# Designing a minibinder against a GIY-YIG domain-containing protein

The target is a GIY-YIG domain-containing protein, or possibly one domain of it.

Target sequence: MFQELEKYKSSNYFTFTKDESLEEKCNAPEGASGVYLVYSVENSTKELVMVGSSGTIQNNGDLKTKNGGLYDKIVNGQQFVKSARKYTWPTQMEKENIDALEVVWYETFNTESKGIPTSVEGYVLQEFFAENNRLPRWNVAF

Starting binder: SAEERKKLKEAKKERLVKILVEQYEENMKISGGDDDDEDEEELFEEFVQKVIFMLGYIDQQFQ

Modelled complex:
Amino acid sequence: MFQELEKYKSSNYFTFTKDESLEEKCNAPEGASGVYLVYSVENSTKELVMVGSSGTIQNNGDLKTKNGGLYDKIVNGQQFVKSARKYTWPTQMEKENIDALEVVWYETFNTESKGIPTSVEGYVLQEFFAENNRLPRWNVAF
Amino acid sequence: SAEERKKLKEAKKERLVKILVEQYEENMKISGGDDDDEDEEELFEEFVQKVIFMLGYIDQQFQ
């Protein structure tokens, strides 16, 4: 549990199994800027395997957003090979015998909150690093 | 000692930077070229900002 994230009220989660459509399951808003946390679920045990973000701060203080925001970053971002997560996550889950993913996302930069997505991502990664002396295993290709 | 604490801080920073550089290099291999995922500028910006913020968080931990 990352206590600092509790202040972001625009947040939700979804679950994903290898037989589902990531496009249909992902409930993160298009055009939203923030972070997402990916947990593997095996026998009701959760492990944080990845942290990502959408949106970068510019020198003038404005936030630069990718067109599809959190939704597009999660569904269409490439990982493991040159292919979108909607294709690569099912394959990786089968390879690692992962039963499901639980994805928790937070809109950190909007009219109510000014959490820079890369800063919030860095906070989560640093908390994990401080406790585990490594990054989550999907944040590092080993 | 203050010197030991400084060494620990710098070692932690060096290790973190190495990990982030490796992550960035891997992401660039995957997303390279002029495909529909032309994210090279975004990947670079994300990488630079993560380095800056995470190094700052380490500094705060050693205050």

All structures and binding changes here are computed predictions, not laboratory observations.

## 1. Binder positions 53 and 57

Does binding get better or worse with tyrosine in place of Phe53 and methionine in place of Tyr57?

Prediction: Much worse, most likely. In the binder's second helix, Phe53 rests against target Ile116, Thr118 and Ser119, while Tyr57 hydrogen-bonds to target Ser119. The variant has no reliable modelled placement, and neither mutation can be singled out.

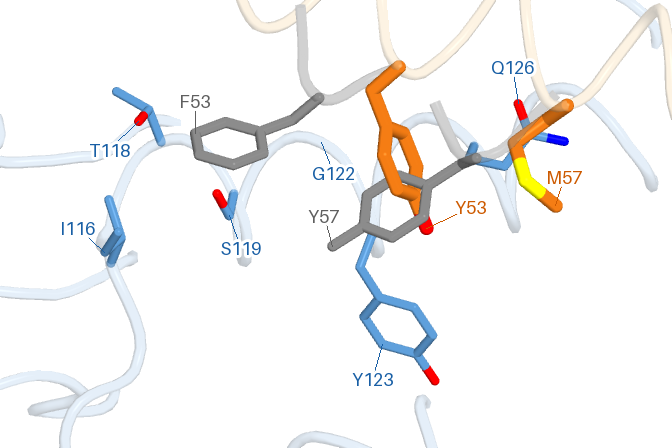
Tyrosine in place of Phe53 and methionine in place of Tyr57 near target Thr118, Ser119 and Tyr123, with old side chains gray, new ones orange and target residues blue. In every panel, a dashed line is a polar contact in that particular model; a bond that most other predictions lack is treated as absent in the text.

## 2. Binder position 53

Methionine in place of Phe53: good idea or bad idea?

Prediction: Bad idea; binding drops sharply. No convincing complex emerges. In this design, a flexible chain may substitute poorly for the ring lying against target Ile116, Thr118 and Ser119.

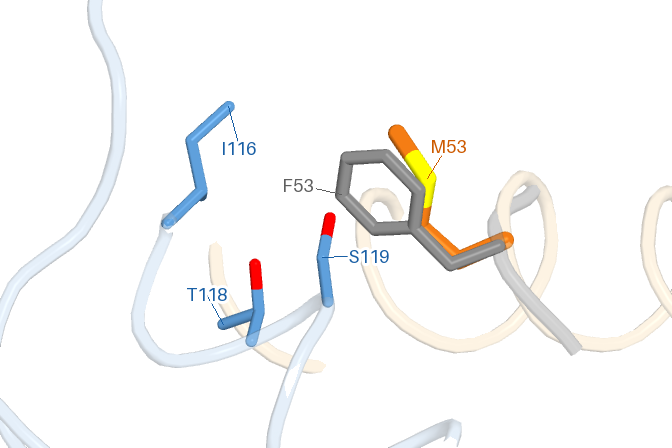
Methionine in place of Phe53, with target Ile116, Thr118 and Ser119.

## 3. Binder position 31

Does aspartate in place of Ser31 compromise binding?

Prediction: Yes, severely. This first-helix serine only grazes target Gln78, whereas aspartate settles against it. The added charge may be unwelcome, but the contacts do not explain the loss.

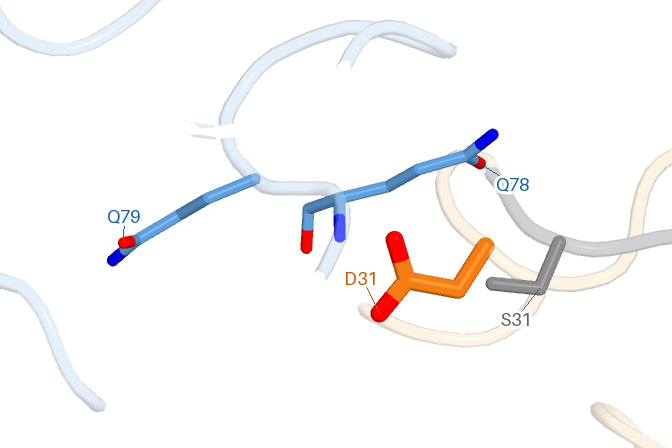
Aspartate in place of Ser31, with target Gln78 and Gln79.

## 4. Binder positions 35 and 46

Is binding better or worse with arginine in place of Asp35 and alanine in place of Glu46?

Prediction: Far worse, most likely. The loop residue Asp35 has no lasting target contact, but Glu46 forms a salt bridge with target Lys73, which alanine cannot do. That is a plausible cause, though the mutations come together and the variant's placement is uncertain.

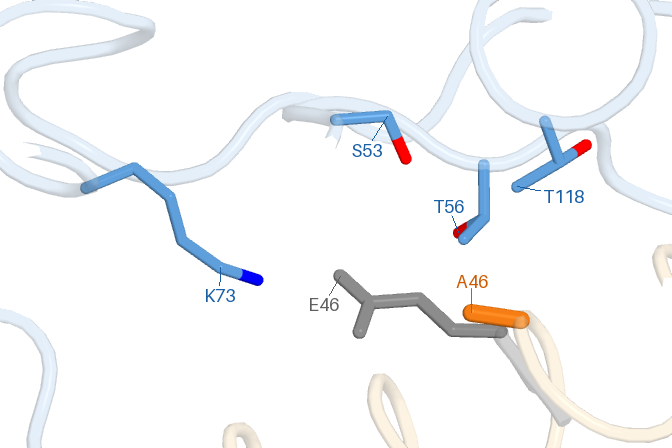
Alanine in place of Glu46, with target Thr56, Lys73 and Thr118.

## 5. Binder position 50

Isoleucine in place of Lys50: a good move or a bad one?

Prediction: Neither, really. Binding holds about steady. Lysine pairs with target Glu121 and touches Leu125; isoleucine instead leans on target Thr118 and Glu121. Binder Glu45 also loses its hold on target Thr56. The new packing may offset these losses, and we keep the starting design.

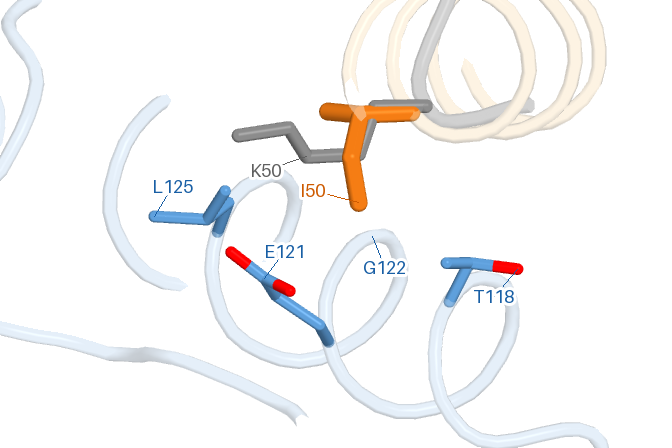
Isoleucine in place of Lys50, with target Thr118, Glu121 and Leu125.

## 6. Binder position 50

Does tyrosine in place of Lys50 weaken binding?

Prediction: Yes, greatly, leaving no dependable binding position. Isoleucine also gives up the salt bridge to target Glu121, so the likelier problem is fitting a bulky ring here.

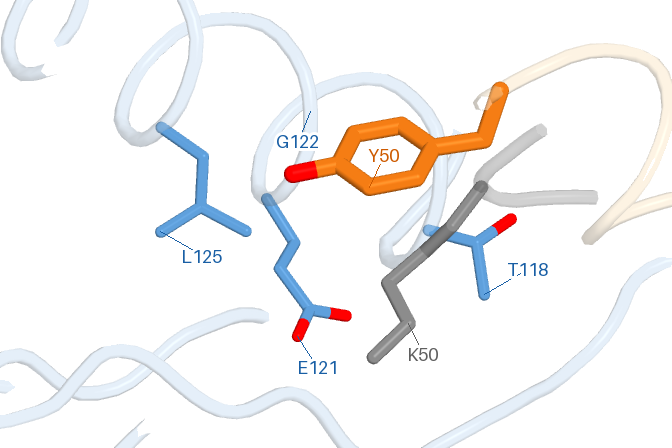
Tyrosine in place of Lys50, with target Thr118, Glu121 and Leu125.

## 7. Binder positions 30 and 57

Which way does binding go with glutamate in place of Ile30 and methionine in place of Tyr57?

Prediction: Steeply down, most likely, with no trustworthy arrangement. Ile30 nestles against target Gln78, Phe80, Val81 and Lys82, a partly greasy patch that may resist a charge. Methionine also cannot keep tyrosine's hydrogen bonds to target Ser119, so the cause stays open.

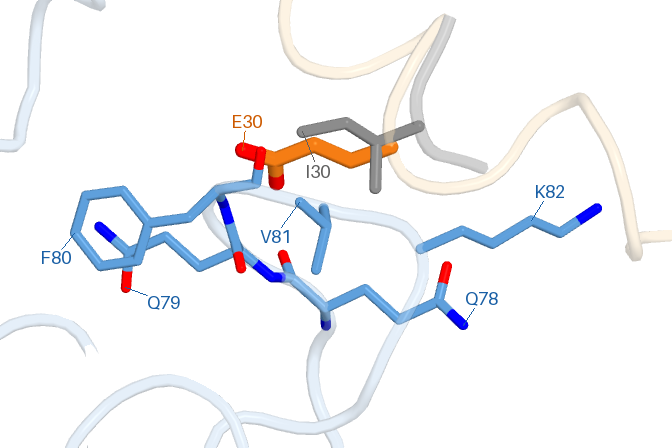
Glutamate in place of Ile30 near target Phe80 and Val81, with the variant overlaid on the earlier design's pose.

## 8. Binder position 53

Leucine in place of Phe53: wise or unwise?

Prediction: Unwise; affinity falls a long way, and the binder has no clear placement. Leucine is hydrophobic too, so greasiness alone seems insufficient beside target Ile116, Thr118 and Ser119.

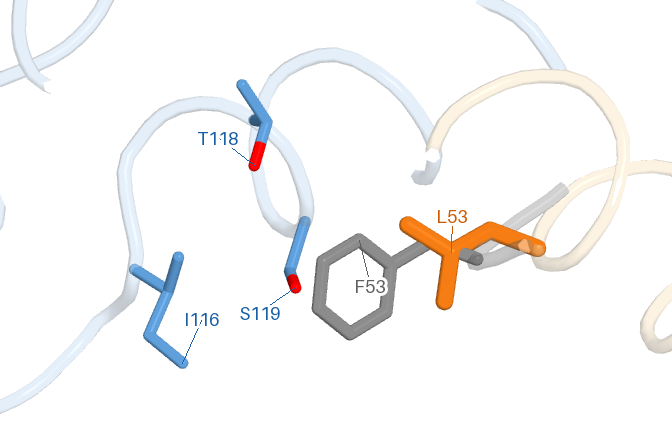
Leucine in place of Phe53, with target Ile116, Thr118 and Ser119.

## 9. Binder positions 19 and 53

Does binding suffer with glutamate in place of Ile19 and tyrosine in place of Phe53?

Prediction: Yes, badly, and no credible complex forms. Glutamate puts a charge where Ile19 meets the hydrophobic target Leu135, while tyrosine adds a hydroxyl to the ring near target Ser119. Either could be responsible.

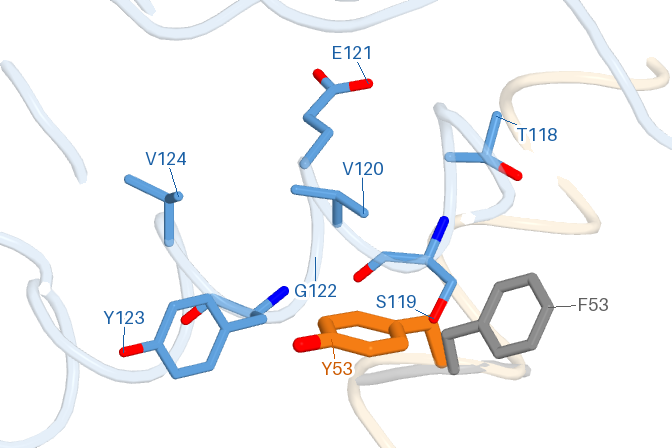
Tyrosine in place of Phe53 near target Ser119, Gly122 and Tyr123, with the variant overlaid on the earlier design's pose.

## 10. Binder positions 42 and 53

Is binding stronger or weaker with glutamine in place of Glu42 and leucine in place of Phe53?

Prediction: Much weaker, most likely, with the placement unresolved. Glutamine removes the charge that pairs with target Lys73. But the leucine alone already causes a large loss, so we learn little about Glu42.

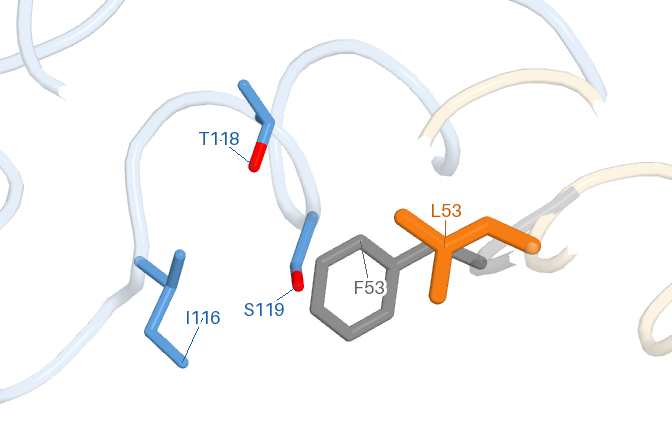
Leucine in place of Phe53, with target Ile116, Thr118 and Ser119.

## 11. Binder position 26

Lysine in place of Glu26: good idea or bad idea?

Prediction: Good idea; affinity rises. This first-helix glutamate touches target Ala141. Lysine reaches target Phe142, lying against it and hydrogen-bonding to its backbone. Its length and positive charge may suit this end of the target chain. The variant becomes the best design so far.

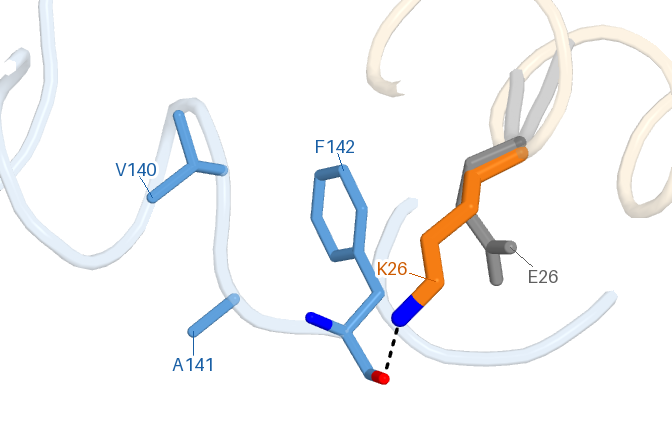
Lysine in place of Glu26, with target Val140, Ala141 and Phe142.

## 12. Binder positions 19 and 51

Do leucine in place of Ile19 and alanine in place of Val51 compromise binding relative to the best design so far?

Prediction: No, they improve it, and both carry forward. Leucine keeps the contact with target Leu135 and adds Phe129 and Arg134, perhaps because it branches farther from the backbone. Position 51 has no steady target contact before or after.

The wider interface shifts too. Binder Phe53 leaves target Ile116 and gains Gly122 and Tyr123, while binder Gln23 and Gly32 lose hydrogen bonds. Leucine's broader packing is a tempting explanation, but alanine may contribute indirectly.

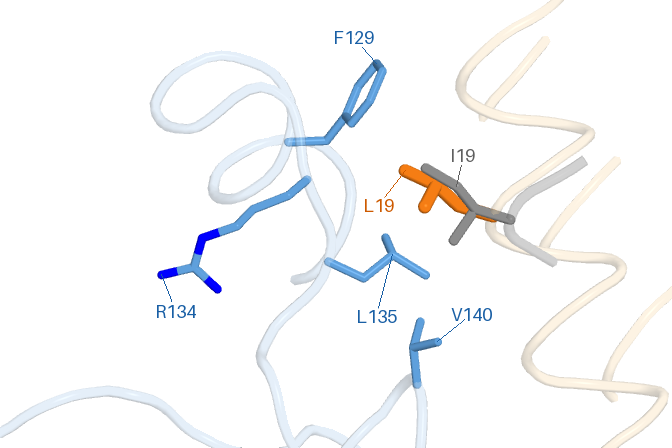
Leucine in place of Ile19, with target Phe129, Arg134 and Leu135.

## 13. Binder position 49

Does binding improve or worsen with isoleucine in place of Gln49?

Prediction: It most likely worsens greatly. Glutamine hydrogen-bonds to target Thr118 and the backbone of Ile57, and lies against Thr56. Isoleucine, lacking a polar tip, keeps only the packing on Thr118. Binder Glu41 and Glu42 lose salt bridges and Glu45 a hydrogen bond, suggesting that glutamine anchors this whole stretch.

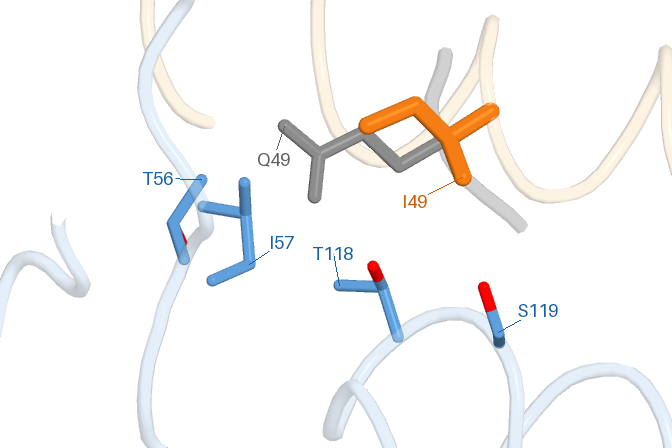
Isoleucine in place of Gln49, with target Thr56, Ile57 and Thr118.

## 14. Binder position 53

Valine in place of Phe53: help or harm?

Prediction: Neither, really. Binding barely changes, and phenylalanine stays. Valine keeps target Ser119 and Gly122 but loses Tyr123, which binder Tyr57 now touches. A ring is therefore not always needed. The contrast with leucine and methionine may reflect valine's shape or the mutations adopted since.

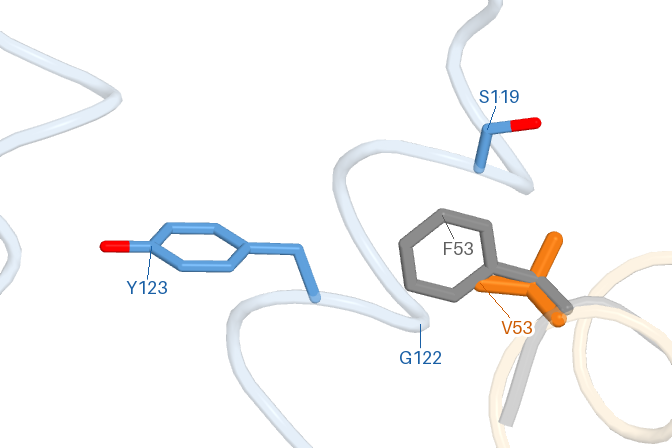
Valine in place of Phe53, with target Ser119, Gly122 and Tyr123.

## 15. Binder position 30

Does valine in place of Ile30 cost any affinity?

Prediction: No, it roughly matches the best design so far, which we keep. The shorter side chain loses target Gln78 and Gln79 but retains Phe80 and Val81, perhaps the contacts that matter most. Binder Glu22 and Lys26 also gain contact with target Val140.

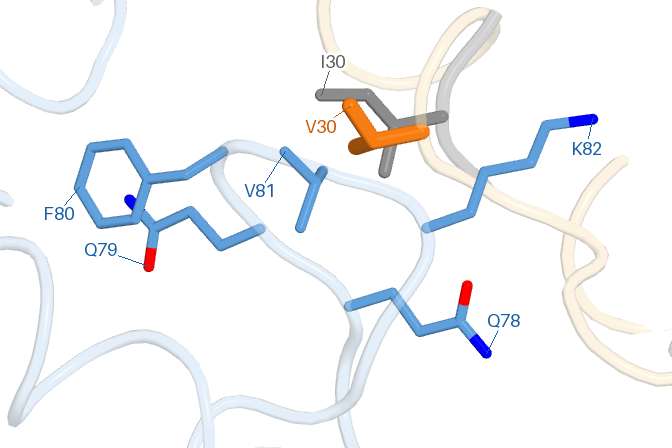
Valine in place of Ile30, with target Gln78, Gln79, Phe80 and Val81.

## 16. Binder position 57

Is binding better or worse with methionine in place of Tyr57?

Prediction: Most likely neither, so tyrosine remains. Methionine gives up a hydrogen bond to target Glu127, keeps contact with Gln126 and adds Tyr123, apparently an even trade. The earlier paired losses involve a different background, so this does not settle their cause.

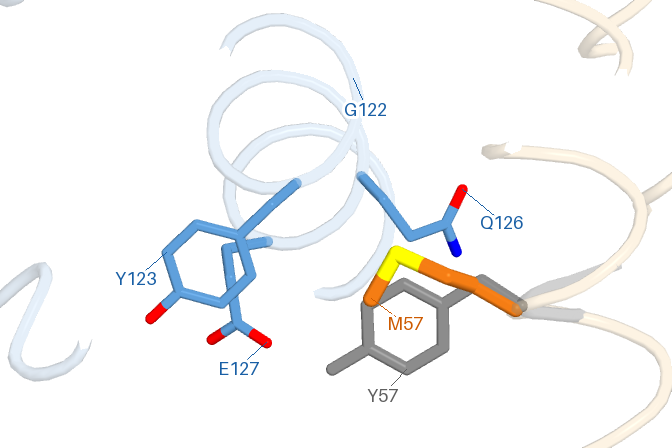
Methionine in place of Tyr57, with target Tyr123, Gln126 and Glu127.

## The final design

Variant 12 is best overall, with lysine in place of Glu26, leucine in place of Ile19 and alanine in place of Val51. It is predicted to bind far better than the start, through a confidently modelled interface.

Final binder: SAEERKKLKEAKKERLVKLLVEQYEKNMKISGGDDDDEDEEELFEEFVQKAIFMLGYIDQQFQ

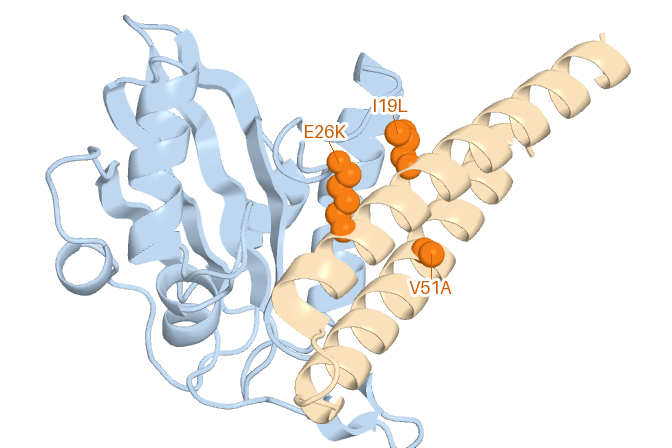
The final complex, with the target pale blue, the binder pale orange and side chains that differ from the start as orange spheres.

What does this target want? On the binder's first helix, the predictions favor leucine at 19 against target Phe129 and Leu135 (tested only with alanine at 51), and isoleucine or valine at 30 against target Phe80 and Val81. They also favor lysine at 26, although in the final model it touches only target Ala141.

On the second helix, they favor glutamine at 49, hydrogen-bonded to target Ile57 and Thr118. Acidic binder residues 39, 41, 42, 45 and 46 face target Lys64, Lys66 and Lys73, though none is tested alone. Binder Phe53, Met54 and Tyr57 cover the target helix from Ser119 to Glu127, with valine at 53 or methionine at 57 tolerated in the final background.

The predictions argue against aspartate at 31, isoleucine at 49, tyrosine at 50 and, at least in the starting design, leucine or methionine at 53. Glutamate at 19 or 30 is suspect, but appears only alongside other mutations.